# Notebook: redesigning a nanobody against HypC

Target, hydrogenase isoenzymes formation protein HypC (bacterial): MCLGIPVPVTKILEGGFAEVKIGDTEKKINIAMVPDARVGDYLVLHAGFAITIISAEEAEKTYQMLEEIENGKEIKSIFG

Starting nanobody, residues numbered sequentially along the chain: QVQLVETGGGLVQAGGSLRLSCAASGSTFSDYDMGWFRQAPGKEREFVATIWSSDGSTYYADSVKGRFTISRDNGKNMVYLQMHSLKPEDTAIYYCAAMDASDPFLDVDDAYWGQGTQVTVSS

Computed backbone of the complex, before any changes:
Amino acid sequence: MCLGIPVPVTKILEGGFAEVKIGDTEKKINIAMVPDARVGDYLVLHAGFAITIISAEEAEKTYQMLEEIENGKEIKSIFG
Amino acid sequence: QVQLVETGGGLVQAGGSLRLSCAASGSTFSDYDMGWFRQAPGKEREFVATIWSSDGSTYYADSVKGRFTISRDNGKNMVYLQMHSLKPEDTAIYYCAAMDASDPFLDVDDAYWGQGTQVTVSS
Repeated sequence: MCLGIPVPVTKILEGGFAEVKIGDTEKKINIAMVPDARVGDYLVLHAGFAITIISAEEAEKTYQMLEEIENGKEIKSIFG
Repeated sequence: QVQLVETGGGLVQAGGSLRLSCAASGSTFSDYDMGWFRQAPGKEREFVATIWSSDGSTYYADSVKGRFTISRDNGKNMVYLQMHSLKPEDTAIYYCAAMDASDPFLDVDDAYWGQGTQVTVSS
């Protein structure tokens, strides 16, 4: 369902939205649940909504744990 | 393959109330988180309220908290927005949206959208 993989905010938009980078693409997501989100923060998503803000440091820990698994390496490269 | 039709918009005086309805067809309604969004002339579309399919949790934009209530009826494939204490700033086209709950990376623009219903709040 939700893997909990954090994605970085690249741009804050009007209307309660933001752009996030997922692999080589950017997607528009709703940040109404986390209005304090800023560019450079990482977000955990559910169906187009951000539900949690985490720091870049915490996001890196998640990626490091995934890197030790072959599937984790593929997941990290997709999100970049 | 979800079709959404909004109804219930109209002209209302400030302080008044309206109830919007959204009828869904074409797919299993219970697989979708449902939401209401709105767009005023010359502005970007903005989030209003959402109700999750998994547990019925609701979330609201700060500008409508305490005044609007979203609900859903899975037996009738309906979602509703009860609006109270309406303000001129609430004037907009209101859109119902269906968001695939199984897609954690859903782009909001790729949700299913209705055609919208106009709400006009006069001062």

Every structure and outcome below was computed by a structure prediction model, and none has been tested at the bench.

## Step 1: A101I, A111Y

Both swaps fell in CDR3 of the binder. Status of A101I with A111Y: predicted affinity retained from the starting design, which remained the incumbent. Ala101 had lightly touched the target's His46 and Ala47; Ile101 touched only Ala47. Ala111 had no steady partner, while Tyr111 brushed Asn30, Gly48 and Phe49. Nearby, Pro104 gained a backbone hydrogen bond with Gly48, but Val108 lost its packing on Ile29. These small gains and losses may have offset each other.

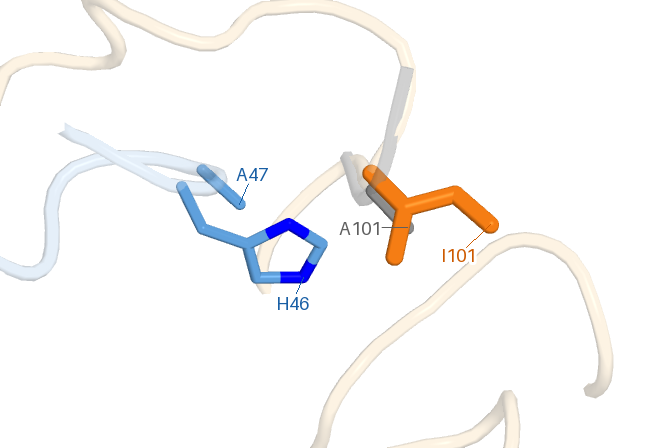
Close-up of A101I, with the old side chain in gray, the new one in orange and target residues His46 and Ala47 in blue. Each close-up shows one of several predicted models, with close polar atoms joined by dashes; the text follows the consensus of the predictions, so the two can differ.

## Step 2: T50L, V108N

One swap was in CDR2, the other in CDR3. Effect of T50L with V108N on target engagement: predicted to be greatly reduced relative to the incumbent, which was kept. Thr50 had packed on the target's Phe49. Val108 had packed on Phe17, Lys28 and Ile29 and paired backbone to backbone with Lys28. The variant got no trustworthy placement, so its new contacts cannot be read. Asparagine's polarity may have suited the greasy neighbors of residue 108 poorly.

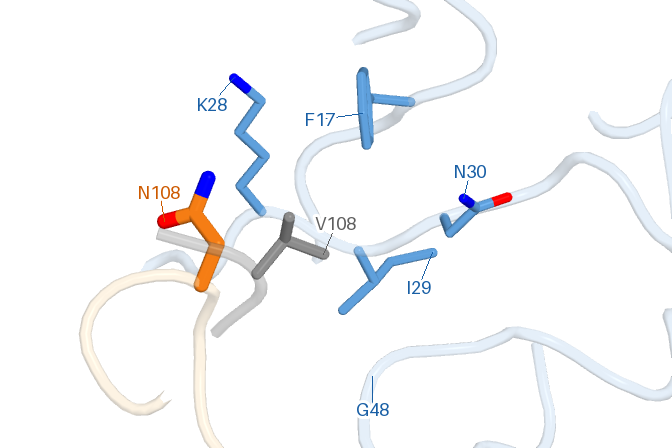
Close-up of V108N laid onto the earlier design's pose, near target residues Phe17, Lys28, Ile29, Asn30 and Gly48.

## Step 3: T50M, D107W

Position 50 was swapped again, this time alongside CDR3 residue 107. With the incumbent as the baseline, T50M plus D107W was predicted to lower affinity by a wide margin, and the incumbent stayed. Asp107 had sat against the target's Lys27 and Lys28, its side chain hydrogen-bonded to the backbone of Lys28. Again no reliable pose emerged. Tryptophan carries no negative charge to set against two lysines, a likely part of the loss.

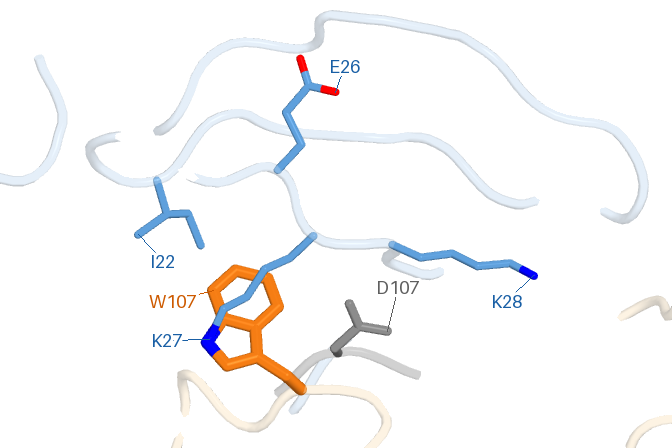
Close-up of D107W laid onto the earlier design's pose, near target residues Ile22, Glu26, Lys27 and Lys28.

## Step 4: S54I, F105Y, A111Y

S54I was in CDR2, and the other two swaps were in CDR3. Status of S54I, F105Y and A111Y: predicted affinity improved over the incumbent, and all three were carried forward. Phe105 had packed on the target's Ile22 and Phe79. Tyr105 kept Ile22, added Gly4, and formed hydrogen bonds from its side chain to the backbone of Ile5 and from its own backbone to Lys27. Ile54 lightly touched Met1, and Tyr111 grazed the surface around Ala47 and Phe49. Pro104 now packed on Cys2, Leu3 and Gly4, though Asp109 lost its salt bridge with Lys28. Tyrosine's hydroxyl, absent from phenylalanine, probably helped at 105, but the three swaps were not separated.

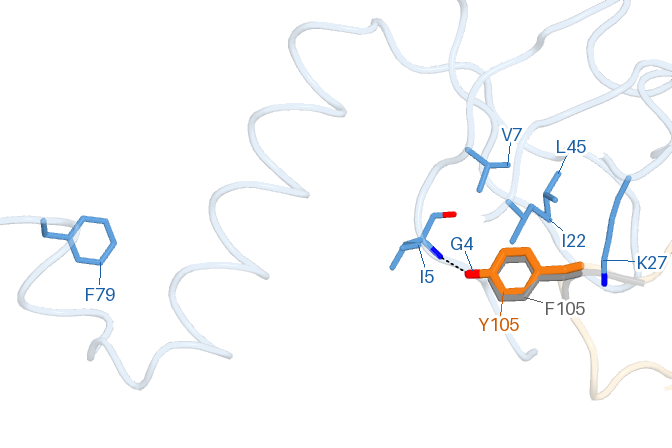
Close-up of F105Y, with target residues Gly4, Ile5, Val7, Ile22, Lys27, Leu45 and Phe79.

## Step 5: Y59W, D100S, D103L

Residue 59 lies in CDR2; 100 and 103 are in CDR3. Effect of Y59W, D100S and D103L on target engagement: predicted to be reduced relative to the incumbent, which was retained. Tyr59 had packed on the target's Ala32 and Met33, with its side chain hydrogen-bonded to the backbone of Ala32. Trp59 kept only Met33. Leu103 lost the backbone pairing that Asp103 had made with Ala47, while residue 100 still just touched Ala47. The missing hydrogen bonds may account for the decline.

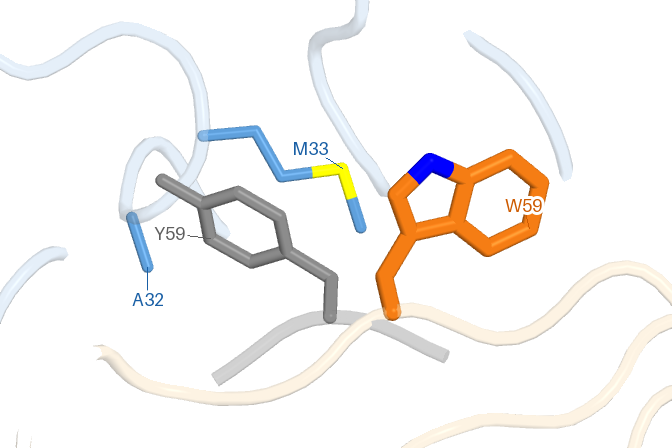
Close-up of Y59W, with target residues Ala32 and Met33.

## Step 6: Y59H, Y105R, V108Y

With the incumbent as the baseline, Y59H, Y105R and V108Y together were predicted to lower affinity greatly, so none was kept. His59 held Met33 but lost Ala32. Arg105 packed on the target's Ile22, Ile78 and Phe79, yet gave up Gly4 and the hydrogen bonds to Ile5 and Lys27. Tyr108 preserved Val108's contacts with Phe17 and Lys28. Pro104 also lost Cys2 and Leu3. A positive arginine near Lys27 was probably unwelcome.

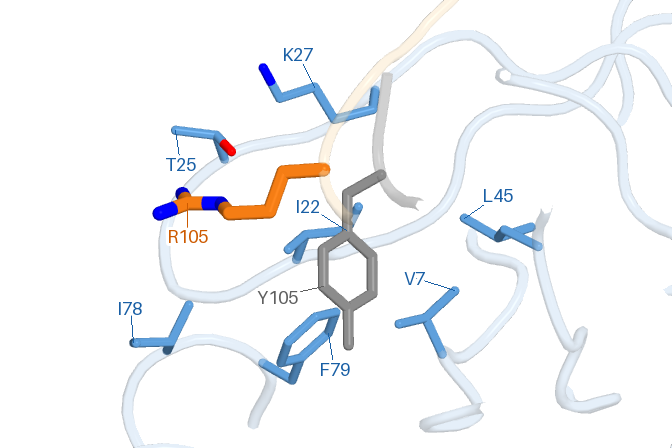
Close-up of Y105R, with target residues Val7, Ile22, Thr25, Lys27, Leu45, Ile78 and Phe79.

## Step 7: S30T, M99A

S30T was in CDR1 and M99A in CDR3. Status of S30T with M99A: predicted affinity improved over the incumbent, and both swaps were carried forward. Residue 30 had no steady target contact before or after. Met99 had packed on the target's Phe49, whereas Ala99 only touched Ala47. Elsewhere, Asp109 regained its salt bridge with Lys28, and the side chain of Tyr111 formed a hydrogen bond to the backbone of Ala47. Those polar gains may outweigh the lost packing, but the contacts do not show how the swaps produced them.

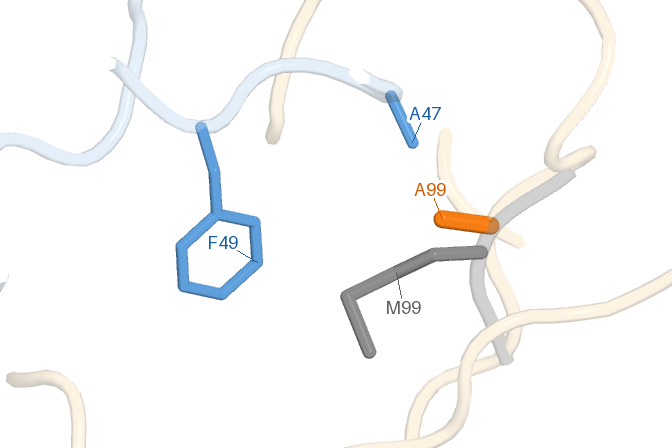
Close-up of M99A, with target residues Ala47 and Phe49.

## Step 8: W52F, I54S, A99M

Two CDR2 swaps were joined by a return to methionine at 99. Effect of W52F, I54S and A99M on target engagement: predicted to be reduced relative to the incumbent, which stayed. Trp52 had packed on the target's Met1, Met33, His46 and Ile51. Phe52 kept Met33 and His46 and gained Phe49. Ser54 lost Ile54's light touch on Met1. Met99 recovered Phe49, but Tyr111 lost its hydrogen bond to Ala47. Weaker greasy contact around Met1 may have contributed.

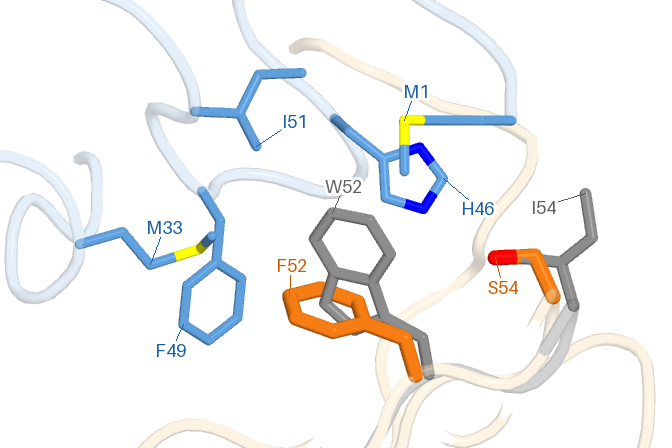
Close-up of W52F and I54S, with target residues Met1, Met33, His46, Phe49 and Ile51.

## Step 9: P104D, Y105W, V108R

These three swaps changed the heart of CDR3. With the incumbent as the baseline, P104D, Y105W and V108R were predicted to lower affinity severely, and the incumbent held. Pro104 had packed on the target's Cys2, Leu3 and Gly4 and paired through its backbone with Gly48. Tyr105 and Val108 had their usual contacts with Ile22 and Lys28. The variant's pose was too uncertain to interpret. Arginine at 108 would bring positive charge toward Lys28, a plausible source of repulsion.

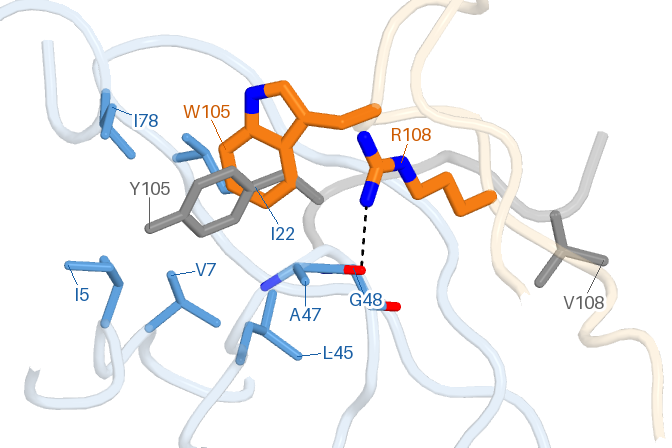
Close-up of Y105W and V108R, with target residues Ile5, Val7, Ile22, Leu45, Ala47, Gly48 and Ile78.

## Step 10: W52I, L106K, D107N

Status of W52I, L106K and D107N: predicted affinity strongly diminished versus the incumbent, which was kept. Ile52 retained only light touches on the target's Met1 and His46. Lys106 still packed on Ala47, as Leu106 had. Asn107 merely grazed Lys27 and Lys28 and lost the hydrogen bond to the backbone of Lys28. Asparagine is close to aspartate in size but uncharged, so the missing negative charge may have mattered.

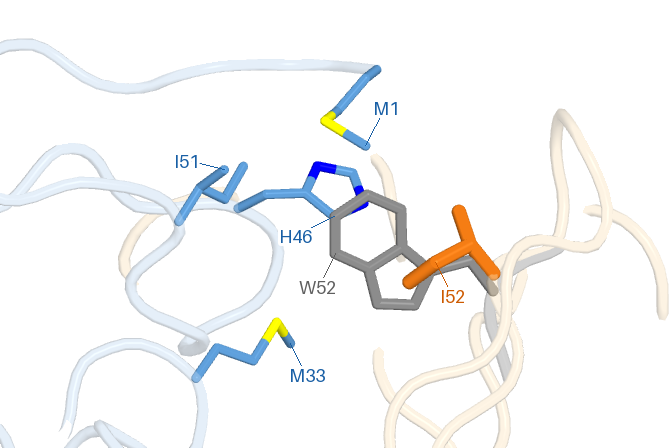
Close-up of W52I, with target residues Met1, Met33, His46 and Ile51.

## Step 11: Y59F, P104L

Effect of Y59F with P104L on target engagement: predicted to be reduced relative to the incumbent, which remained. Phe59 kept Met33 and added the target's Ala32. Leu104 held Cys2 and its backbone pairing with Gly48, and added one with Ala47, but lost its packing on Leu3 and Gly4. Tyr105 gained Phe79. With contacts both won and lost, the decline is not clearly explained.

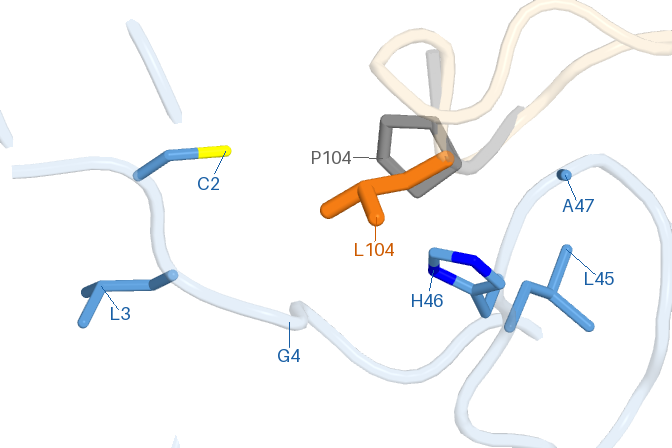
Close-up of P104L, with target residues Cys2, Leu3, Gly4, Leu45, His46 and Ala47.

## Step 12: P104H, Y111S

With the incumbent as the baseline, P104H plus Y111S was predicted to lower affinity greatly, and neither swap was kept. Pro104 had rested on the target's Cys2, Leu3 and Gly4, while Tyr111's side chain was hydrogen-bonded to the backbone of Ala47. No dependable pose was available for the pair. Serine is much smaller than tyrosine and may not have reached Ala47.

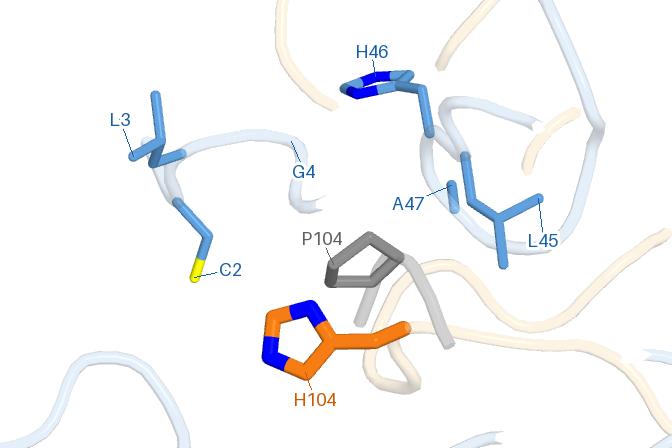
Close-up of P104H, with target residues Cys2, Leu3, Gly4, Leu45, His46 and Ala47.

## Step 13: Y59L, D103W, L106F

Status of Y59L, D103W and L106F: predicted affinity greatly diminished versus the incumbent, which stayed. Tyr59 had packed on the target's Met33, Asp103 had lightly touched Ala47 and Gly48, and Leu106 had packed on Ala47. The variant's placement could not be trusted. Two larger side chains near Ala47 may have caused crowding.

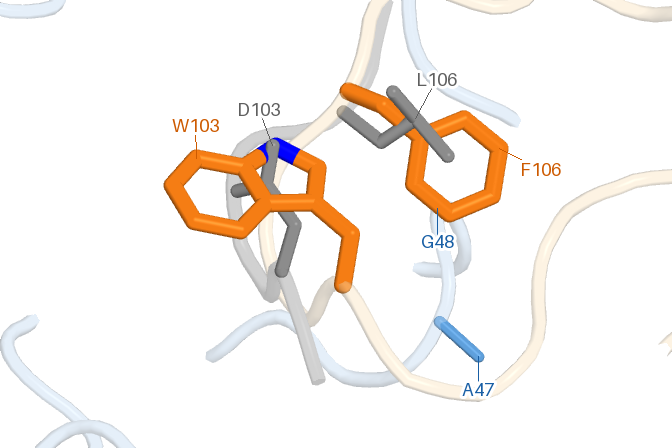
Close-up of L106F and D103W, with target residues Ala47 and Gly48.

## Step 14: Y105W, L106N, Y111D

Effect of Y105W, L106N and Y111D on target engagement: predicted to be far below the incumbent, which was retained. Trp105 packed on the target's Val7, Ile22, Leu45 and Phe79 but lost Gly4 and the hydrogen bonds to Ile5 and Lys27. Asn106 still packed on Ala47, while Asp111 had no steady contact. Tryptophan lacks tyrosine's hydroxyl, and its extra packing apparently did not compensate.

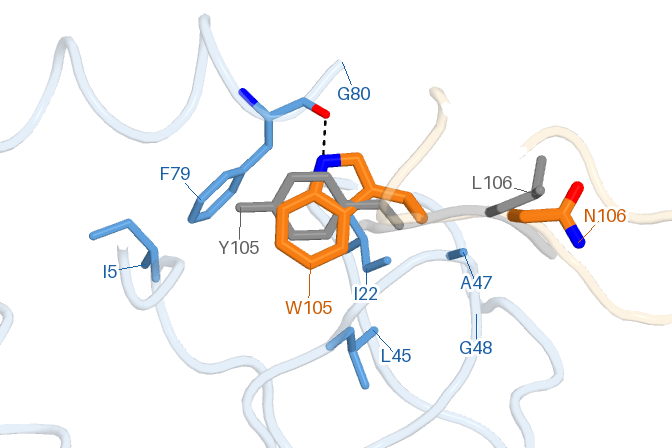
Close-up of Y105W and L106N, with target residues Ile5, Ile22, Leu45, Ala47, Gly48, Phe79 and Gly80.

## Step 15: D33F, Y105M, D109S

With the incumbent as the baseline, D33F, Y105M and D109S were predicted to lower affinity sharply, and the incumbent stayed. Asp33, in CDR1, had been hydrogen-bonded to the target's His46; Phe33 packed on Ala47 and Phe49 instead. Met105 kept only Ile22. Ser109 lost the salt bridge with Lys28, as expected of an uncharged side chain. Pro104 and Asp107 also lost hydrogen bonds, to Gly48 and Lys28.

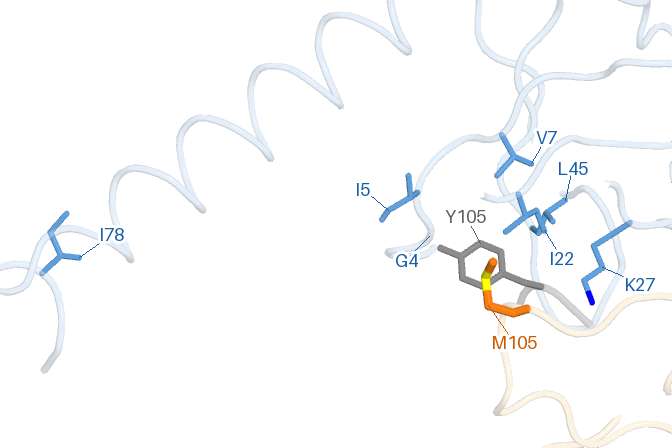
Close-up of Y105M, with target residues Gly4, Ile5, Val7, Ile22, Lys27, Leu45 and Ile78.

## Step 16: D107W, D109E

Status of D107W with D109E: predicted affinity far lower than the incumbent's, so the incumbent was kept. Asp107 had met the target's Lys27 and Lys28, and Asp109 had formed a salt bridge with Lys28. No credible pose replaced them. Glutamate preserves the charge at 109, so the loss of charge at 107 is the simpler suspect, though the two were not tested apart.

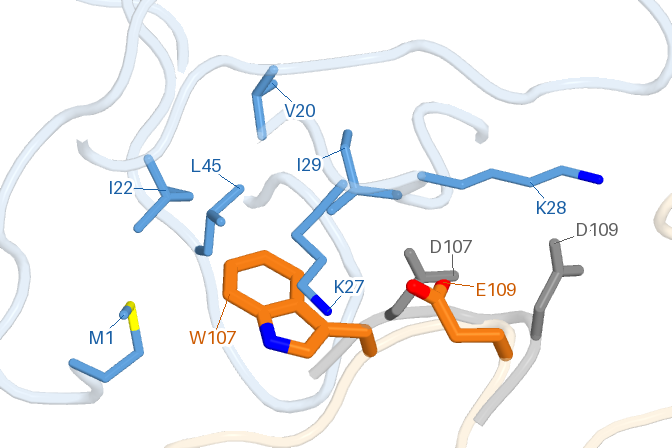
Close-up of D107W and D109E, with target residues Met1, Val20, Ile22, Lys27, Lys28, Ile29 and Leu45.

## Step 17: T50H, W52F, A101I

Effect of T50H, W52F and A101I on target engagement: predicted to be improved relative to the incumbent, and all three swaps were adopted. His50 packed on the target's Phe49, as Thr50 had. Phe52 gave up Met1 but kept Met33, His46 and Ile51 and gained Phe49. Ile101 packed firmly on His46, where Ala101 had only touched. Two aromatic side chains beside Phe49 may have helped, although the share of each swap is unknown.

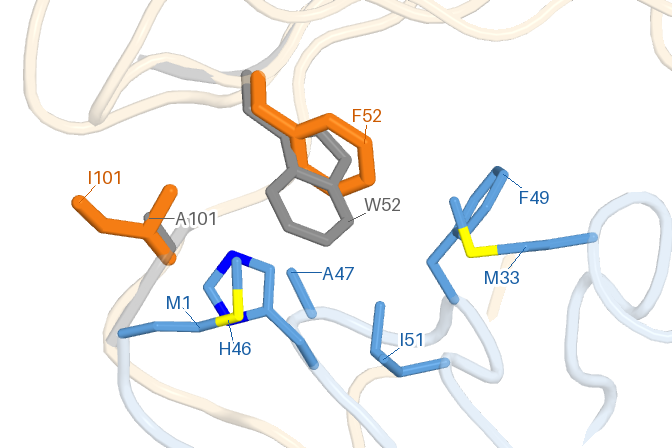
Close-up of W52F and A101I, with target residues Met1, Met33, His46, Ala47, Phe49 and Ile51.

## The overall best

The step 17 design finished as the overall best, predicted to be far better than the starting nanobody: QVQLVETGGGLVQAGGSLRLSCAASGSTFTDYDMGWFRQAPGKEREFVAHIFSIDGSTYYADSVKGRFTISRDNGKNMVYLQMHSLKPEDTAIYYCAAADISDPYLDVDDYYWGQGTQVTVSS

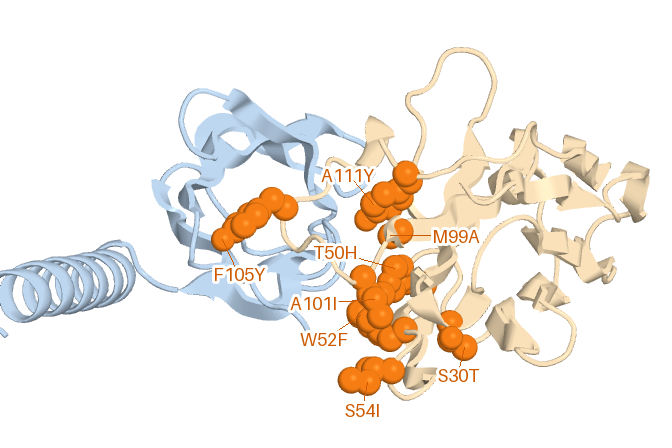
The whole final complex, with the target in pale blue, the binder in pale orange and the side chains that differ from the start as orange spheres.

## What this target wants from a binder

Every step combined swaps, so these lessons are what the predictions favor, not proven effects of single residues.

CDR3 carries much of the interface. Facing the target's Lys27 and Lys28, the predictions favor aspartate at 107 and 109; every step that replaced either fell far behind. Between them, valine at 108 suits Phe17 and Ile29, and asparagine, tyrosine and arginine all appeared in steep losses. At 105, tyrosine combines packing on Ile22 with hydrogen bonds to Ile5 and Lys27. Arginine, tryptophan and methionine there all came with large declines.

Proline at 104, leucine at 106 and tyrosine at 111 are the favored choices near the target's N-terminus and Ala47. Lysine and asparagine at 106 still packed on Ala47 in losing designs, so contact alone is a poor guide.

In CDR2, the predictions favor aromatic residues near Phe49 and Met33: histidine at 50, phenylalanine at 52 and tyrosine at 59. Phenylalanine at 52 appeared in both a losing and a winning set, so its value may depend on its partners. Isoleucine at 54 and 101 offers modest greasy contact, and Asp33 in CDR1 provides a hydrogen bond to His46.

The main things to avoid are positive charge beside the lysines, loss of the aspartates facing them, and trading Tyr105's hydrogen bonds for bulk.